The starting design was a helical minibinder of 86 residues, modelled with its second helix lying against the target, thioredoxin. All structures and effects on binding described here were predicted by computation, and none was measured at the bench.

Target sequence: MEQLPKMTIDQLKNKIAQGSYVLFFTADWCADCRFIKPAMPEIEAEFADQYQFIKVDRDENLDLCASLDVMGIPSFIVFKDGKEADRFVSKDRKTKQEVEKFLKQVD

Starting binder sequence: NKYKTLEELIKEAEEIVKKEGSKHAIKIFILKLSHAEEPKDLKDLAKVFKKLGKKLAIKEVEKFADMWPDSESREHAKEVLKILKQ

Predicted starting complex, target first:
Amino acid sequence: MEQLPKMTIDQLKNKIAQGSYVLFFTADWCADCRFIKPAMPEIEAEFADQYQFIKVDRDENLDLCASLDVMGIPSFIVFKDGKEADRFVSKDRKTKQEVEKFLKQVD
Amino acid sequence: NKYKTLEELIKEAEEIVKKEGSKHAIKIFILKLSHAEEPKDLKDLAKVFKKLGKKLAIKEVEKFADMWPDSESREHAKEVLKILKQ
Repeated sequence: MEQLPKMTIDQLKNKIAQGSYVLFFTADWCADCRFIKPAMPEIEAEFADQYQFIKVDRDENLDLCASLDVMGIPSFIVFKDGKEADRFVSKDRKTKQEVEKFLKQVD
Repeated sequence: NKYKTLEELIKEAEEIVKKEGSKHAIKIFILKLSHAEEPKDLKDLAKVFKKLGKKLAIKEVEKFADMWPDSESREHAKEVLKILKQ
């Protein structure tokens, strides 16, 4: 899974202007993030034909998190051709099955 | 640069306010609550929140504390709220 370098919201929008992406917001200190982390390779492989996955470290990109209103992690936002299609942003830890269900319903 | 002094935090906050406004700056500094390692860090963050807008900061930090299940981040938010409400 590609990790996003530190960048501005405008740079991010240019990077994801074309194609379909899943942004995965995480941090190494986050216990709930460590809970879903082992499942991420399987989830990425399951949806590889539909989405390119990008890992966003919250602490490296605090400005992006604030701009996108991602105040809790782990969180997911789906972009299609530069437009946000849906988000799974909450305070709750997330299971593999919950993430799969979310991604399936986005279309 | 790695700025951890109160002066550097205030400069960062003021720059964010100029670009994005006070609420955006408050959100960024709320996210920094997880970076606190000692009581001085929370006192410094509370001073930044007061400068950004005490009433708005209290409202936003309370909302964050209700949303965040992690006990450490919640405890940091509670401590900052105690300082802000003094």

Along helix 2, binder residues H24, K27 and I28 met the target's surface around D63, A66 and D69, while K27, I30 and L31 gathered around target M71. Farther along, binder S34 rested on target W29 and hydrogen-bonded to R58, and binder H35 hydrogen-bonded to target D59. A binder loop added W68, against target M71 and G72, and P69, against target K91. Each variant was made from the best design up to that point, called the parent, and compared with it.

The first mutation, K27H, replaced a lysine that lay against target A66 and M71 and formed a salt bridge with D69. The variant was far inferior by the score and was set aside. No reliable binding arrangement was predicted for it. Histidine is shorter than lysine and mostly neutral, so it probably could not maintain the charge pair.

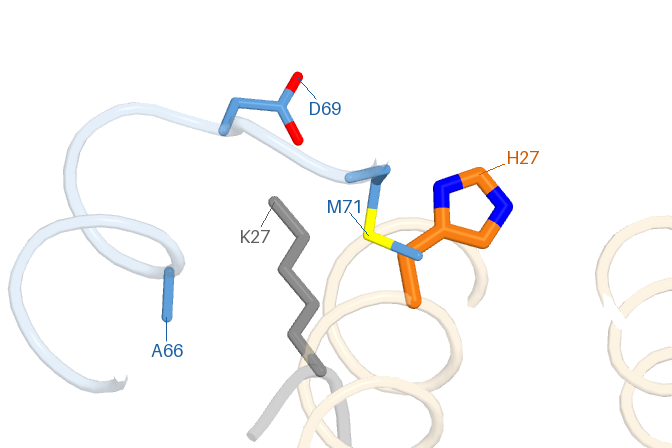
K27H beside target A66, D69 and M71, with the old side chain in gray, the new one in orange and target residues in blue. Here and below, any dashes link polar atoms that lie close in one sampled model; the description keeps to bonds found in a majority of the models.

K27R changed the same lysine and came with L31A, at a leucine that touched target R58, L62 and M71 and made a backbone hydrogen bond with R58. By the score, this pair was far inferior to the parent, and the binder could not be placed with confidence. Arginine kept the charge but altered its shape, while alanine removed most of a nonpolar side chain. Either could have been responsible.

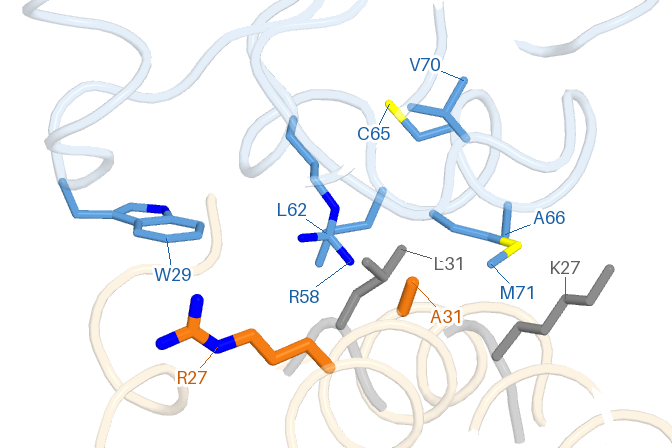
K27R and L31A, with target residues including R58, L62, A66 and M71.

The next variant combined L31M, at that same leucine, with H35I, which removed the histidine bonded to target D59. It proved far inferior by the score, and its position on the target was uncertain. Isoleucine cannot form a side-chain hydrogen bond, and methionine is more flexible than leucine, but their effects could not be separated.

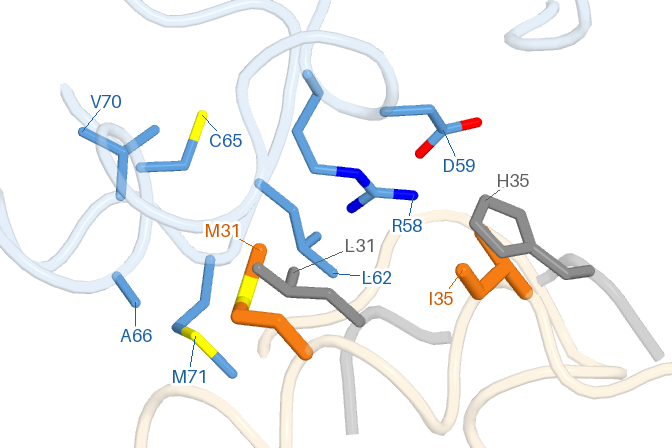
L31M and H35I, with target residues including R58, D59, L62 and M71.

I28Y put an aromatic ring on helix 2 where isoleucine had rested against target D63 and A66. The result was inferior by the score. The tyrosine touched target L62 instead, while binder L31 gained contacts with target C65 and A66, and binder P69 with target W29. The bulky ring may have shifted the helix into a less favorable seat despite these additions.

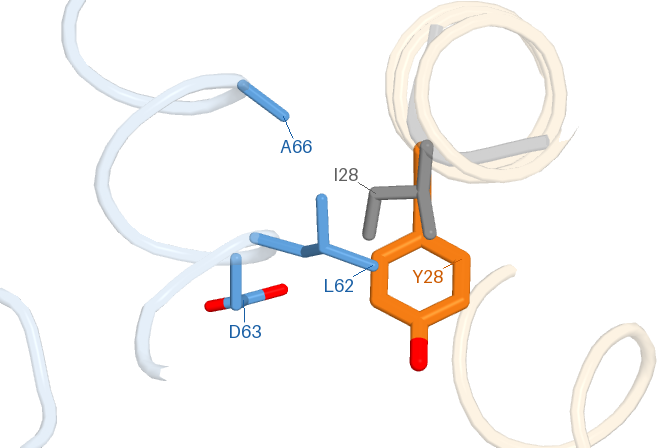
I28Y beside target L62, D63 and A66.

With the starting design still the parent, K27N placed a small amide where lysine had reached target A66, M71 and D69. This variant was far inferior by the score and yielded no trustworthy model of the complex. Asparagine presumably lacked both the length to cover the nonpolar surface and the charge to complement the aspartate.

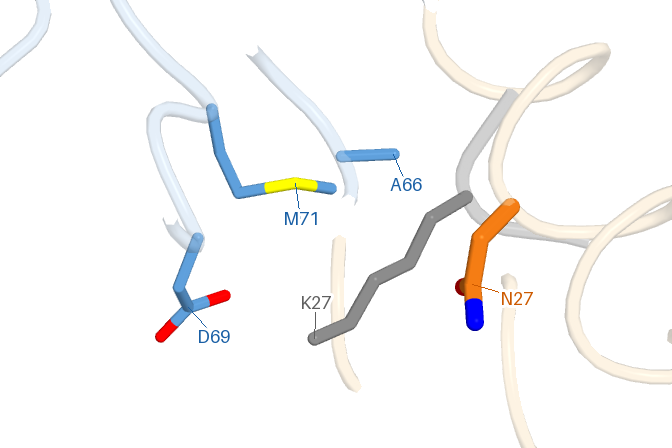
K27N beside target A66, D69 and M71.

In the binder's loop, W68M replaced the tryptophan lying on target M71 and G72. The variant was superior by the score and became the parent. The methionine itself only grazed target K91, but binder P69 now met target W29 and I73, and binder D70 also reached W29. Binder K27 lost its contact with target M71. Removing the large ring seems to have let the neighboring loop residues settle against the target.

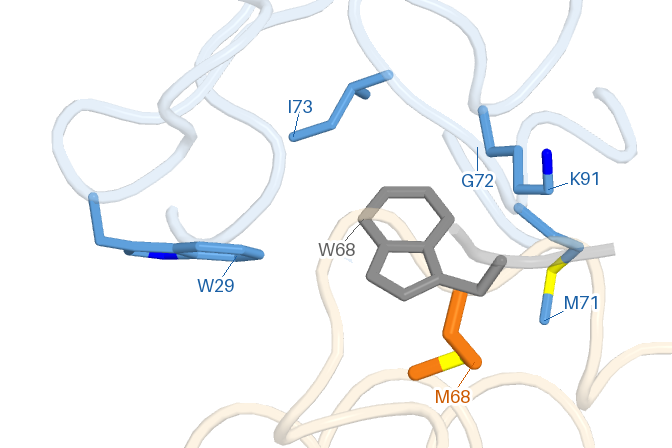
W68M among target W29, M71, G72, I73 and K91.

Two mutations in helix 4 followed: E60Y, at a residue with no consistent target contact, and M67E, at one that only brushed target M71, G72 and K91. Superior by the score, the pair was carried forward. Y60 still had no steady partner, whereas the backbone of E67 hydrogen-bonded to that of target G72. Target M71 regained contact with binder K27 and lost its close contact with binder I30. The backbone bond may have anchored the end of helix 4, although neither mutation was tested alone.

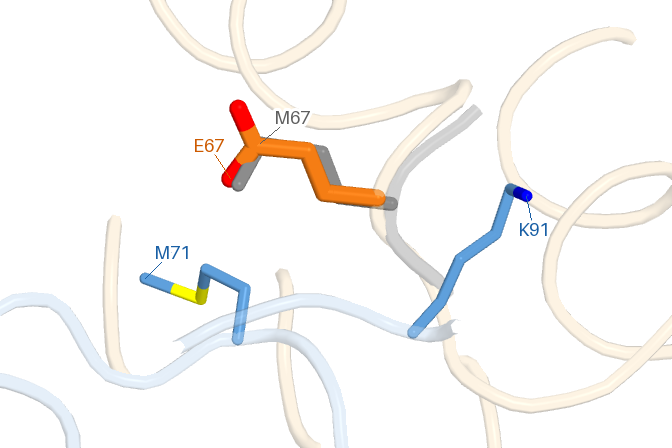
M67E beside target M71 and K91.

K27Y exchanged the lysine, again touching target A66 and M71 and paired with D69, for an aromatic residue. The variant was far inferior to its parent by the score, and no dependable placement emerged. Tyrosine offers ample nonpolar surface but no positive charge, which suggests that bulk could not stand in for a flexible chain with a charged tip.

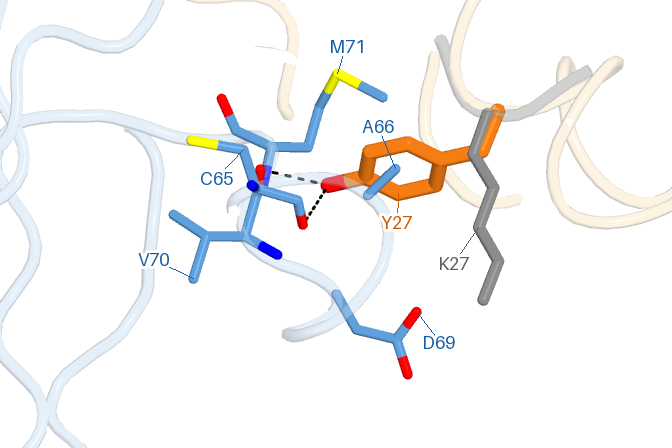
K27Y, with target residues including A66, D69 and M71.

I30V removed one carbon from a helix 2 residue that by then only skimmed target M71. This variant was superior by the score and took over as parent. The valine sat against M71, binder K27 gained a hydrogen bond to the backbone of target A66, and binder I28 and H35 met target A66 and W29, respectively. Packing of binder H24, K32 and H35 against target S67, L62 and D59, in that order, was lost. The smaller side chain probably let the helix seat itself more snugly.

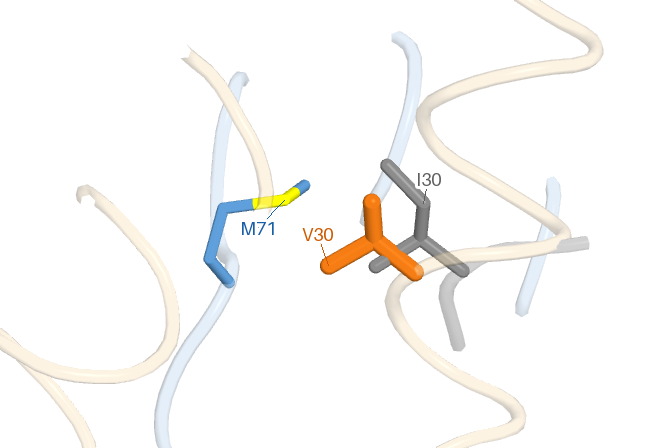
I30V beside target M71.

F49L altered a helix 3 residue with no regular target contact, and the accompanying A65L altered a helix 4 residue just within reach of target K91. Together they were superior by the score, and both were kept. Neither leucine acquired a new partner. Elsewhere, binder E67 came to lie against target M71 and hydrogen-bond to its backbone, and binder H24 regained target S67, while the loop at binder positions 68 to 70 gave up contacts with target W29, K91 and D32. The contacts do not readily explain the gain, which may reflect packing within the binder.

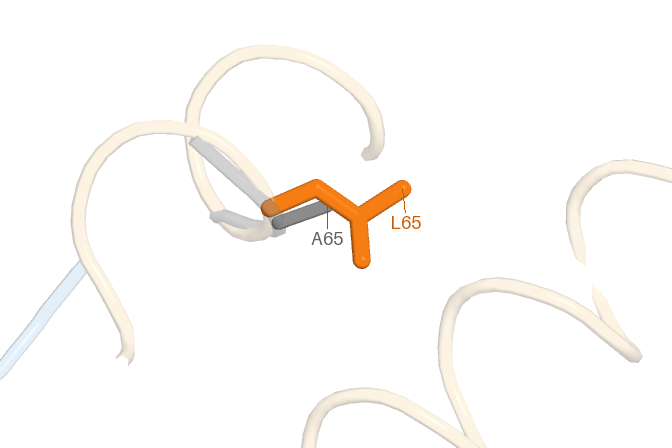
A65L, with no target residue close enough to be drawn.

On helix 4, K63F replaced a lysine that lay against target D69 and M71. By the score the variant was far inferior. Phenylalanine touched only M71, binder K27 and Y60 both lost contact with that methionine, and the backbone bond between binder D66 and target K91 disappeared. The ring probably crowded its neighbors, and it removed a positive charge from beside an acidic target residue.

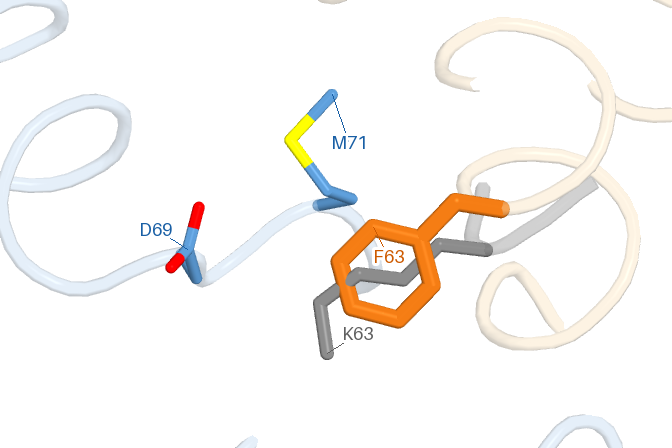
K63F beside target D69 and M71.

E67S was paired with R74E in helix 5. The glutamate had touched target M71 and V89 and bonded to the M71 backbone, whereas the arginine had made only glancing contact with target K91. The pair was far inferior by the score. Serine retained just faint contacts, and E74 had no steady ones. Binder K63 formed a salt bridge with target D69, but binder F64 parted from target M71 and binder H35 from target W29. Serine was probably too short to replace glutamate, though the charge reversal at position 74 may have contributed.

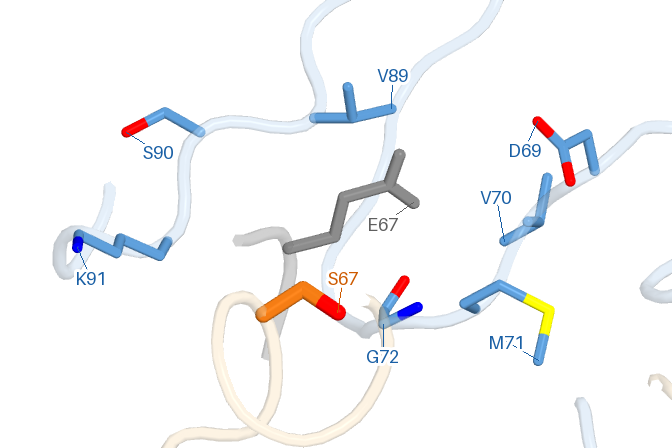
E67S, with target residues including M71, G72, V89 and K91.

Another variant joined S34Y, at the serine that touched target W29 and bonded to R58, with Y60R, at the tyrosine resting on target M71. It was far inferior to the parent by the score. Y34 lay against W29 and R58 and bonded to the M71 backbone, and R60 kept M71 while forming a salt bridge with target D69. However, position 34 no longer bonded to R58, binder H24 lost its bond to target D63, and binder K27 lost its bond to target A66 and its contact with M71. The new interactions apparently came at the expense of helix 2's fit.

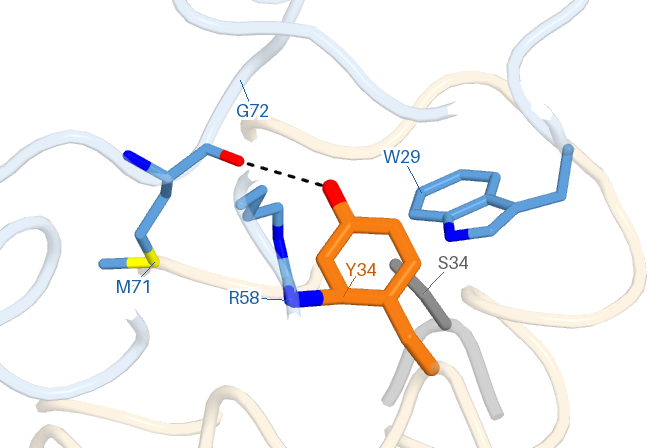
S34Y among target W29, R58, M71 and G72.

E67K reversed the charge of the glutamate that contacted target V89 and M71 and bonded to the latter's backbone. This single mutation was far inferior by the score. Lysine still touched M71 but lost the hydrogen bond and V89, and the backbone bond from binder D66 to target K91 also went. A new salt bridge between binder K63 and target D69 did not compensate. The position likely needed a hydrogen-bond acceptor, which a lysine side chain cannot supply.

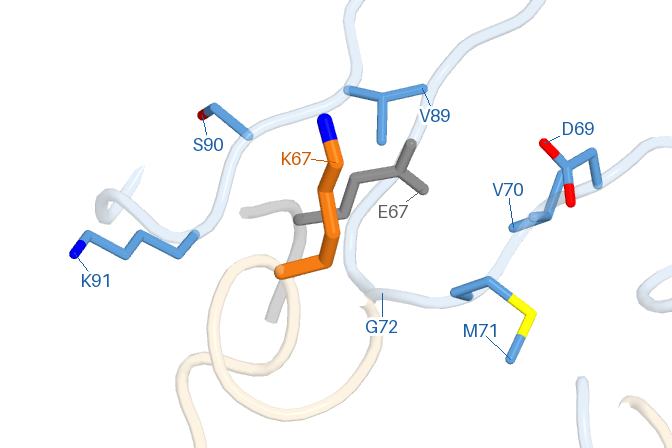
E67K, with target residues including M71, V89 and K91.

P69Y changed the loop proline, which in this parent rested on target D32 and D92. The variant came out inferior by the score. Tyrosine kept both partners, added target K91 and R93, and hydrogen-bonded to R93, but binder H35 lost contact with target W29. Proline's restraint on the loop backbone may have been worth more than the extra surface.

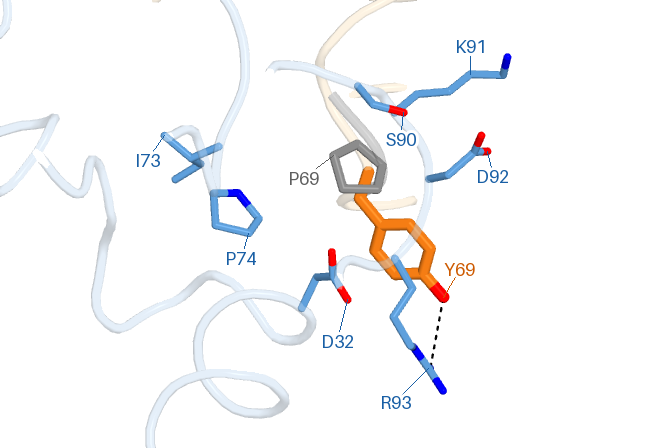
P69Y, with target residues including D32, K91, D92 and R93.

P69W, at the same proline, was combined with S34M, at the serine engaging target W29 and R58. The combination was inferior by the score. Tryptophan touched target D32 and K91, and methionine lay against W29 and R58 without the serine's hydrogen bond. Binder H35 also lost its bond to R58, and both it and binder D70 left W29, although binder M68 reached that residue. Either the weakened polar network or a looser loop could account for the decline.

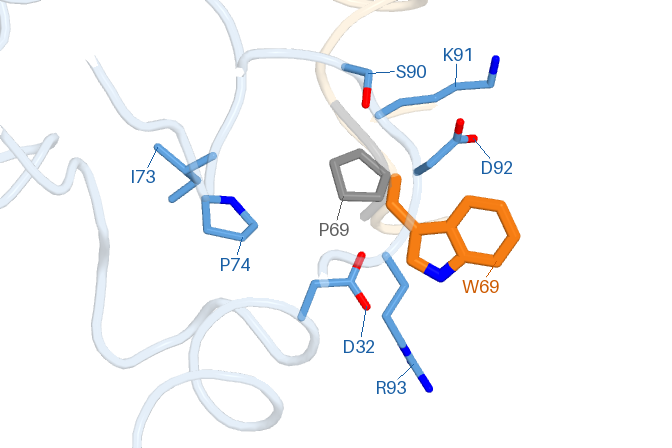
P69W, with target residues including D32, K91 and D92.

P69F placed a ring without a hydroxyl where proline had met target D32 and D92. It too was inferior by the score. Phenylalanine touched the same target residues as tyrosine had, and binder H35 again separated from target W29. The resemblance points to aromatic bulk or the loss of proline as the likely cause.

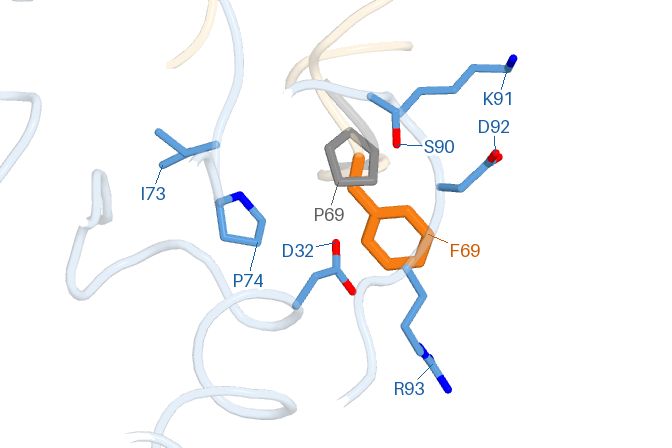
P69F, with target residues including D32, K91, D92 and R93.

I28M and D70N were made together. The isoleucine had contacted target L62, D63 and A66, and the aspartate had rested on target W29, close to the like charge of target D32. The variant was about level with the parent by the score, so the parent was retained. Methionine kept L62 and D63 but not A66, while asparagine lost W29 and made a backbone hydrogen bond with D32. Relief of charge repulsion may have offset the lost packing, or both mutations may have mattered little.

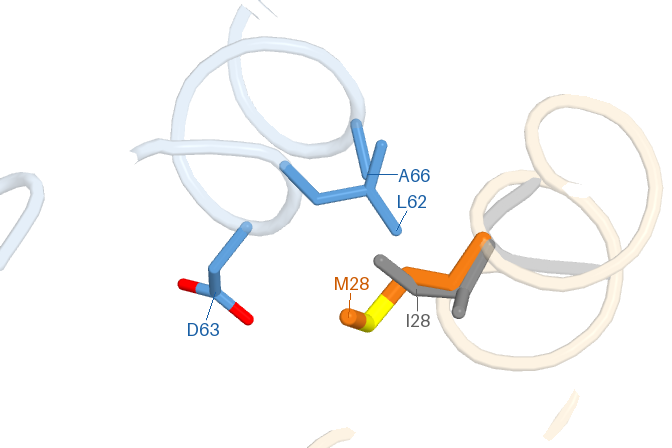
I28M beside target L62, D63 and A66.

The best design overall carried I30V, F49L, E60Y, A65L, M67E and W68M. It was far superior to the starting design by the score, and its interface was predicted with confidence.

Final binder sequence: NKYKTLEELIKEAEEIVKKEGSKHAIKIFVLKLSHAEEPKDLKDLAKVLKKLGKKLAIKYVEKFLDEMPDSESREHAKEVLKILKQ

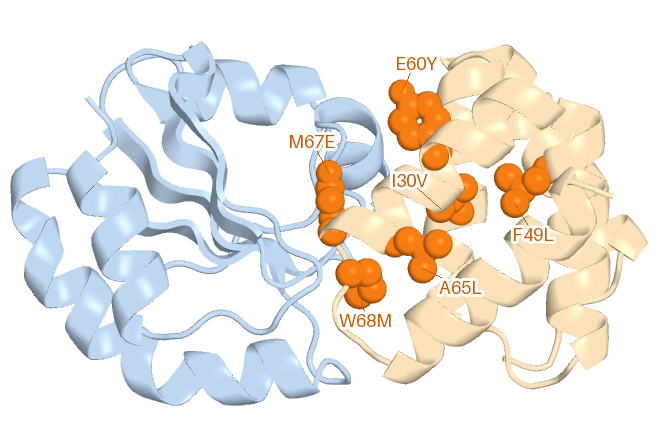
The whole final complex, with the target in pale blue, the binder in pale orange and the side chains that differ from the start as orange spheres.

The predictions favored a binder that surrounded target M71 from two helices, using K27, V30 and L31 on helix 2 and Y60, K63, F64 and E67 on helix 4. Lysine suited binder positions 27 and 63, where a slender, positively charged chain could lie along M71 and approach target D69. Position 30 favored the compact valine, and position 67 a glutamate long enough to hydrogen-bond to the target backbone. Around this center, aliphatic residues at binder positions 28 and 31 covered target L62, and the polar H24, S34 and H35 supplied hydrogen bonds to target D63, R58 and D59, although several of these were changed only in pairs and H24 not at all. The binder's loop did best with methionine at 68 and proline at 69.

The predictions argued against replacing binder K27, against reversing the charge of E67, and against aromatic rings at binder positions 28, 63, 68 and 69. New contacts at a mutated residue were a poor guide to predicted binding, which tended to suffer when they came with the loss of established interactions elsewhere.